# Substitutions in a minibinder against a VapC-type toxin

The target was a VapC-type toxin from *Sulfolobus islandicus*, possibly a single domain of it.

Target sequence: MECLDSDIIIDFLKGRDEAVNYIKKSKEELAITSINVFEVYFGGYKIGKTKCLEDFFSSLKILTLDYNASKKAAEIGTKLSNEGRQIEVKDLLIASICIVNGCTLVTSNIKHFSRINELKLKNWRNEVFY

Starting binder: DEEEEEDERFRRRFLARGGRMSPPARIIMAVKLRRRARRAGDEALEAAITEENAEEQWRRYLEEAEQ

Structure prediction before any mutation:
């Protein structure tokens, strides 16, 4: 199962070729986290463009910030803090939801998320594929 | 099961839009239905599902699930 970060979702909704082609060619089960749902809706409300979002999100599996994901986030967050490797709480929550669900996170922000060793990552921006 | 709940959530939205999908939802639904056809070993169905026919393919999927 692949979990889509906000960056690919936003570009997909804008019709950007790299994001559209990645998703169209996917053979994986696709999901999104509730944290990313918040981010996309927040941007949508700011520009008054939310009409297609419910239809779009209803087509996806939505992974929630549940008890297990919250506990995992606290565990990872304290480990990174003790190593002097801070991460934004939002990204920590996204990563932890992905980990407890056994998902690969699909994002272009590889360097940002690679600090979390348990997290499987895939970059949707691949310069080799056209 | 979770897949039935996802399908029912999308079905309600689909009907509320007059049995139509937005272009982004067509792409996602085509990917989803092709994956389900592949999981079932139905190569002919997997090859037949497109973004262009995703609305029709979704209606057929729902009809079969009601049986």
């Amino acid at each position: 199962m692949e979990c889509l970060d906000s960056d690919i979702i936003i570009d997909f909704l804008k019709g950007r070729d790299e994001a559209v082609n990645y998703i169209k060619k996917s053979k994986e089960e696709l999901a999104i986290t509730s944290i990313n749902v918040f981010e996309v809706y927040f941007g949508g409300y700011k520009i008054g463009k939310t009409k297609c979002l419910e239809d779009f999100f209803s087509s996806l599996k939505i992974l929630t910030l549940d008890y297990n994901a919250s506990k995992k986030a606290a565990e990872i967050g304290t480990k990174l803090s003790n190593e002097g490797r801070q991460i934004e709480v939002k990204d920590l929550l996204i990563a932890s939801i992905c980990i407890v669900n056994g998902c690969t996170l699909v994002t272009s922000n590889i360097k940002h998320f690679s600090r979390i060793n348990e997290l499987k990552l895939k970059n949707w921006r691949n310069e080799v594929f056209y | 099961d979770e897949e039935e709940e996802e399908d029912e959530r999308f079905r309600r939205r689909f009907l509320a839009r007059g049995g139509r999908m937005s272009p982004p939802a067509r792409i996602i639904m085509a990917v989803k239905l092709r994956r389900r056809a592949r999981r079932a070993g139905d190569e002919a169905l997997e090859a037949a599902i497109t973004e262009e026919n995703a609305e029709e393919q979704w209606r057929r999927y729902l009809e079969e699930a009601e049986q």

All structures and outcomes here were computed by a model, and none was tested experimentally.

## 1. I27E and R34Q

With I27E and R34Q, the starting design was predicted to bind far worse. Binder Ile27 had rested against target Phe12 and Lys24, while binder Arg34 had hydrogen-bonded to the Lys24 backbone. The candidate could not be placed reliably. A carboxylate beside an aromatic ring was probably costly, though the shorter glutamine may also have contributed.

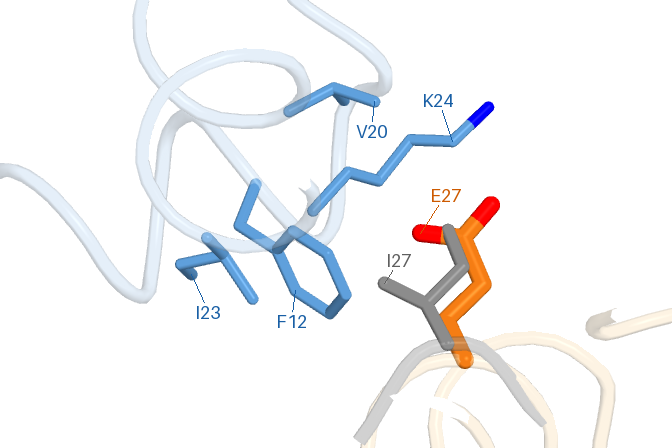
I27E near target Phe12 and Lys24, with the old side chain gray, the new one orange and target residues blue. Each close-up shows one of several predicted models, with close polar atoms joined by dashes; the description keeps to bonds found in a majority of the models.

## 2. R17K and V31W

The pair R17K and V31W brought a large predicted loss. Binder Arg17 had formed a salt bridge with target Asp55, and binder Val31 had sat against target Lys24 and Ser26. No convincing complex emerged. Since lysine preserved the charge, I would suspect the bulky tryptophan first, but the two were not separated.

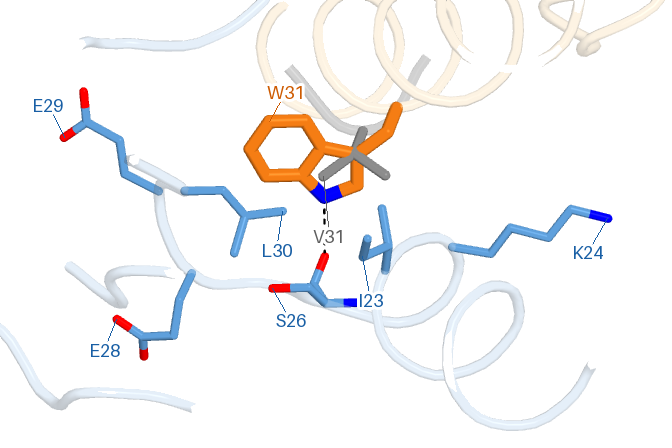
V31W beside target Ile23, Lys24 and Ser26.

## 3. F10L and K32N

Combining F10L with K32N made binding much less likely, by the model. Binder Phe10 had covered target Ser58 and Ser59, and binder Lys32 had donated a hydrogen bond to the Ser59 backbone. The binding mode became uncertain, perhaps because both smaller side chains fell short of the same target segment.

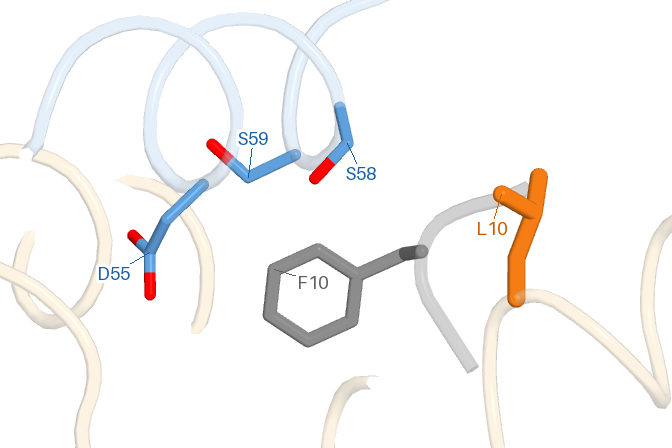
F10L, overlaid on the earlier design's pose, near target Asp55, Ser58 and Ser59.

## 4. E2D, E6I and R39L

Together, E2D, E6I and R39L were predicted to be advantageous, and this candidate became the template. Binder Glu6 had touched target Lys61 but lay near the like-charged target Glu29. Isoleucine removed that pairing and packed against both Leu60 and Lys61 of the target, a plausible but unproven source of the gain.

Binder Asp2 gave up the salt bridge that Glu2 had made with target Lys61, and position 39 had no persistent contact before or after.

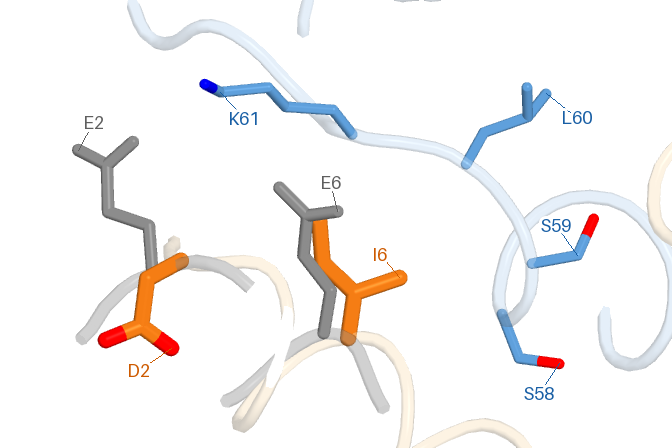
E6I and E2D near target Leu60 and Lys61.

## 5. A25L and I28S

A25L and I28S were predicted to destabilize the complex severely. Binder Ile28 had nestled among target Phe12, Phe56, Ser59 and Leu60. Serine still touched Phe56 and hydrogen-bonded to Ser59, but left Phe12 and Leu60 behind. Binder Leu25 pressed on target Asp55, which alanine had only grazed. The likeliest reading was that these new contacts could not repay the lost hydrophobic packing.

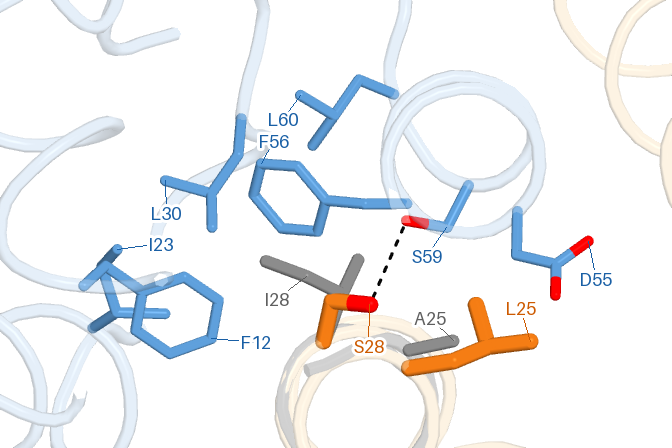
I28S and A25L among target Phe12, Asp55, Phe56, Ser59 and Leu60.

## 6. R9Q and K32F

The candidate carrying R9Q and K32F was predicted to bind much worse. In the template, binder Arg9 had hydrogen-bonded to the backbone of target Ser58 and Leu60, and binder Lys32 to that of Ser59. The model found no dependable arrangement. Glutamine has less reach and phenylalanine no side-chain donor, so this stretch of backbone may have lost its partners.

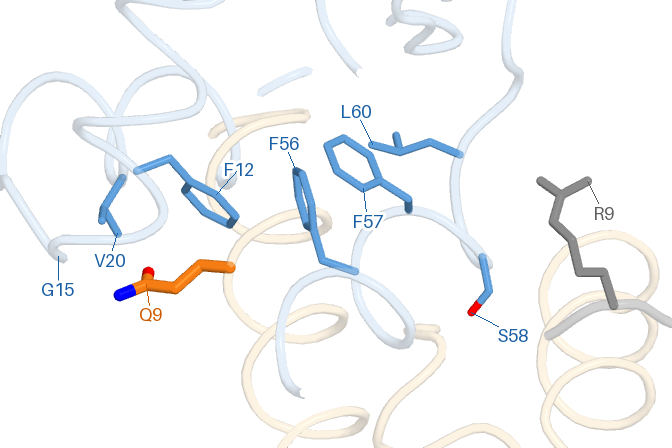
R9Q, superposed on the earlier design's pose, near target Phe57, Ser58 and Leu60.

## 7. R13E and E63A

R13E and E63A produced a predicted gain, and both were carried into the new template. Binder Arg13 had formed a salt bridge with target Glu54 and touched Ser58. Glutamate instead lay against target Glu54 and Asp55, acid beside acid, so local charge did not explain the result.

Binder Phe10 gained packing on target Asp55, and binder Ser22 on target Cys52, suggesting a slight reseating. Position 63 made no lasting target contact, but an indirect benefit from the helix-favoring alanine could not be excluded.

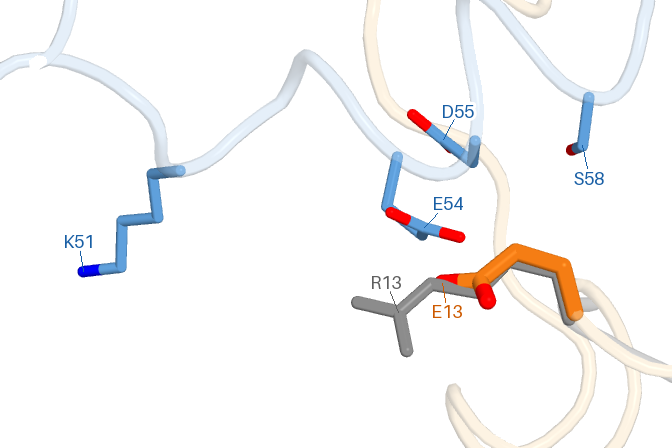
R13E facing target Glu54, Asp55 and Ser58.

## 8. D1S, M21A and E51P

For D1S, M21A and E51P, the predicted loss was large. Binder position 1 stayed clear of the target, position 21 brushed target Asp55 before and after, and Pro51 lost a marginal contact with target Lys24. Elsewhere, binder Phe10 left target Asp55, and the salt bridge from binder Glu46 to target Lys27 disappeared. Proline may have distorted its loop, since the substituted residues' own contacts explained little.

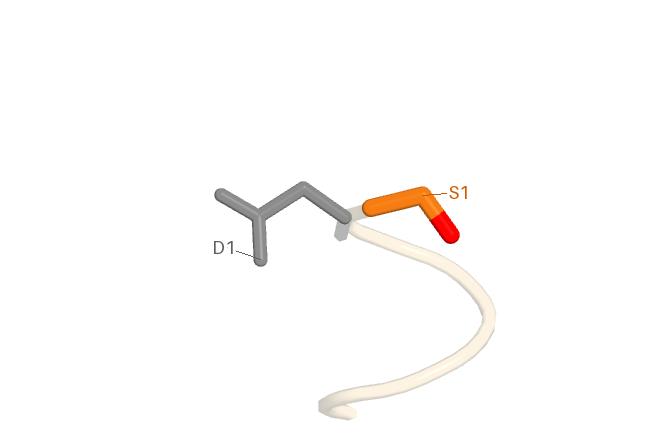
D1S, with no target residue near enough to appear.

## 9. M21A, E64V and A65R

A candidate with M21A, E64V and A65R was less likely to bind, by the model. Binder position 21 again just skimmed target Asp55, and positions 64 and 65 never engaged the target steadily. The neighboring binder Ser22 lost its packing on target Cys52, hinting that methionine had helped to position this loop.

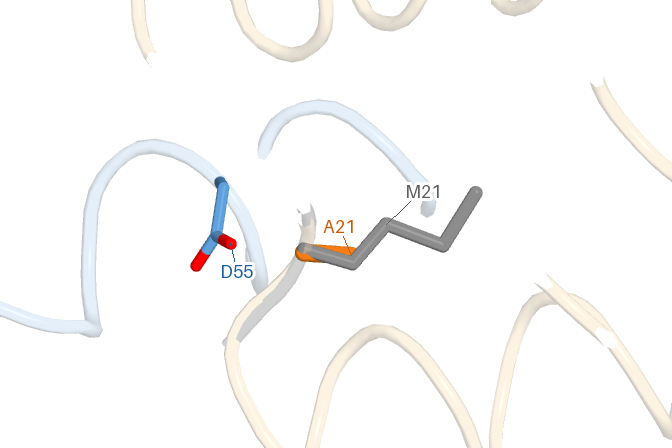
M21A next to target Asp55.

## 10. R9E, F10Y and E51P

Introducing R9E, F10Y and E51P was predicted to be highly damaging. No trustworthy pose remained for comparison. Glutamate could not have replaced binder Arg9 as a donor to the target backbone, and tyrosine added a hydroxyl to a ring that had fitted against target Asp55, Ser58 and Ser59. Binder Pro51, present in an earlier large predicted loss, was also a suspect.

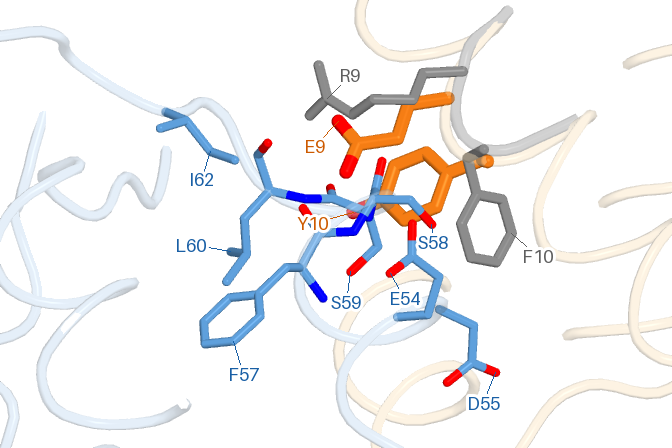
F10Y and R9E, laid onto the earlier design's pose, near target Asp55, Ser58, Ser59 and Leu60.

## 11. I27Y and R38K

I27Y with R38K was predicted to bind far worse than the template. Binder Ile27 had packed against target Phe12 and Lys24, and binder Arg38 had hydrogen-bonded to the target Lys27 backbone despite their like charges. The docking was unresolved. Tyrosine may have been too large for its site, or lysine a poorer backbone ligand.

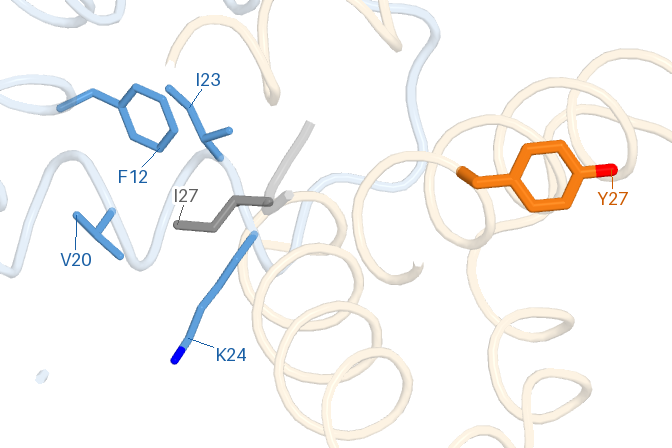
I27Y, placed on the earlier design's pose, near target Phe12, Ile23 and Lys24.

## 12. P24M and R35T

A large predicted loss followed P24M and R35T. Binder Pro24 had touched target Phe12, Leu13 and Cys52, whereas methionine kept only Phe12. Binder Arg35 had stretched along target Glu28 and Glu29, and threonine reached only Glu29. Proline's compact ring probably suited both that hydrophobic patch and the start of its own helix, although losing a positive charge beside the acids may have mattered too.

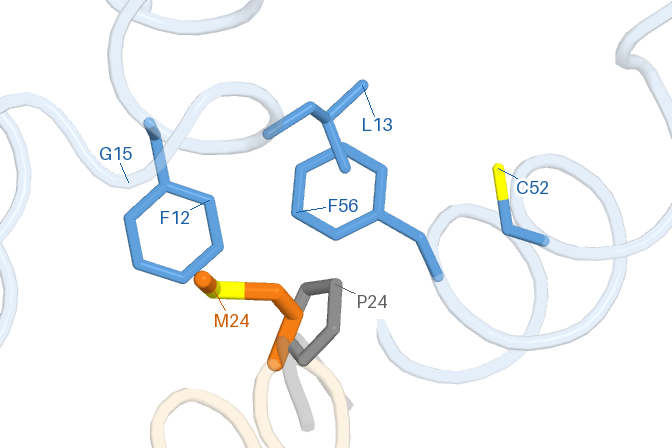
P24M near target Phe12, Leu13 and Cys52.

## 13. E3I, V31L and R34L

The substitutions E3I, V31L and R34L were predicted to destabilize the complex greatly. Binder Ile3 removed a like-charge pairing with target Glu29. Binder Leu31 kept target Lys24 but traded Ser26 for Ile23, and binder Leu34 lost the hydrogen bond to the Lys24 backbone. Binder Arg9 and Phe10 also changed partners, suggesting a shifted interface that outweighed any electrostatic relief.

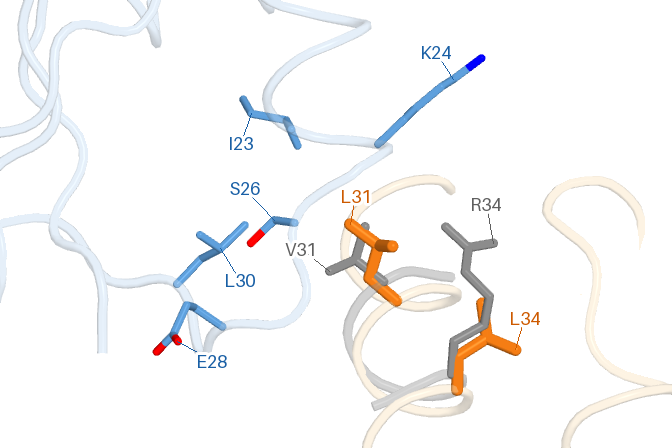
V31L and R34L near target Ile23, Lys24 and Ser26.

## 14. L15E and A65R

L15E and A65R were predicted to be tolerated, with essentially no change, and the template was retained. Neither binder position held a stable target contact before or after. This made A65R a less likely culprit in candidate 9, pointing instead to M21A or E64V.

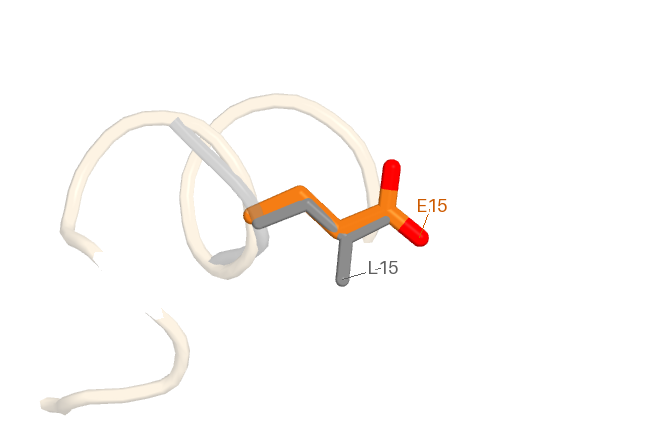
L15E, too far from the target for any of its residues to be drawn.

## 15. F10M and M21L

With F10M and M21L, the binder was predicted to bind worse. Binder Met10 retained target Ser59 but lost Asp55 and Ser58, while binder Leu21, like the methionine before it, scarcely met Asp55. The salt bridge between binder Glu46 and target Lys27 also went. A flexible chain presumably covered this surface less well than a flat ring, though M21L may have shared the cost.

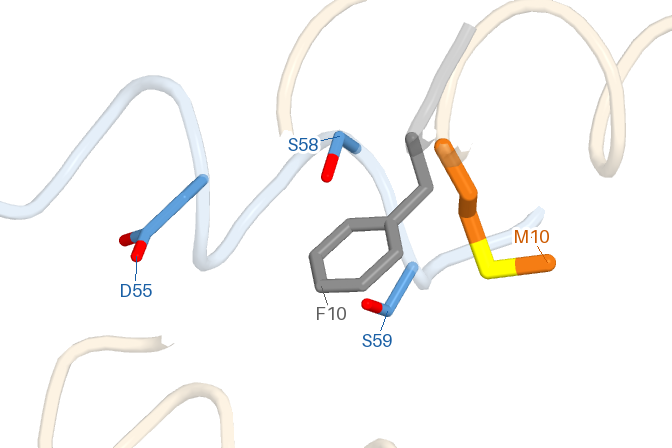
F10M near target Asp55, Ser58 and Ser59.

## 16. R9D, I27Q and E51Q

R9D, I27Q and E51Q left the binder far less likely to bind, by the model. Binder Asp9 lost the hydrogen bonds to the target backbone and only brushed Ser58. Binder Gln27 kept target Phe12 but lost Lys24, and binder Gln51 lost its faint contact with Lys24. The missing donor and the polar amide against Phe12 were both plausible causes.

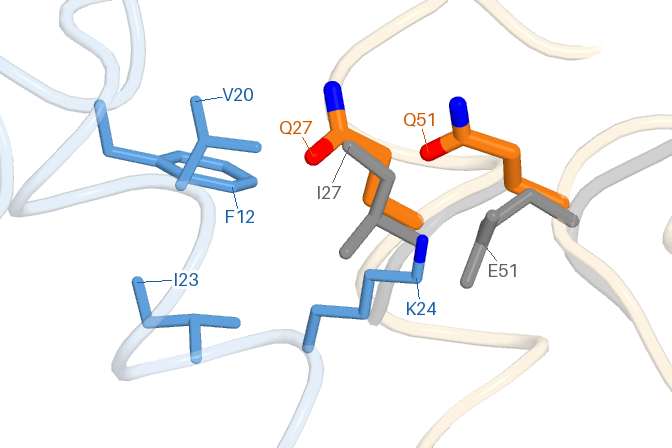
I27Q and E51Q, with target Phe12, Val20, Ile23 and Lys24.

## The resulting design

The best design was candidate 7, carrying E2D, E6I, R13E, R39L and E63A. It had a confidently modelled interface and was predicted to bind far better than the starting design.

Final binder: DDEEEIDERFRREFLARGGRMSPPARIIMAVKLRRRARLAGDEALEAAITEENAEEQWRRYLAEAEQ

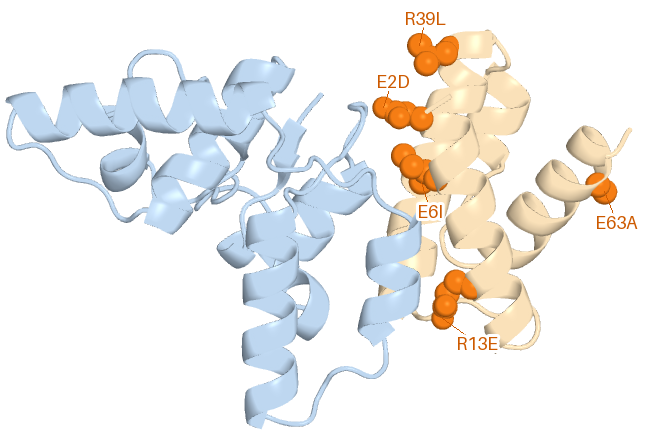
The final complex, with the target pale blue, the binder pale orange and side chains that differ from the start as orange spheres.

## What this target wants

Because substitutions always came in groups, these preferences remain inferences. The predictions favored compact hydrophobic binder residues around target Phe12: Pro24, Ile27 and Ile28, with the small Val31 beside target Lys24 and Ser26. On the binder's first helix, they favored Phe10 over target Asp55, Ser58 and Ser59, and Ile6 against target Leu60 and Lys61.

Around that core, they favored long hydrogen-bond donors reaching the target backbone: binder Arg9 to Ser58 and Leu60, Lys32 to Ser59, Arg34 to Lys24 and Arg38 to Lys27. Binder Arg17 and Ser22 held target Asp55, and binder Arg35 lay along target Glu28 and Glu29. The salt bridges from binder positions 2 and 13 appeared dispensable.

The predictions argued against polar or bulkier residues in the hydrophobic core, against shortening or removing the backbone donors and, more tentatively, against replacing binder Met21 or the loop residue Glu51.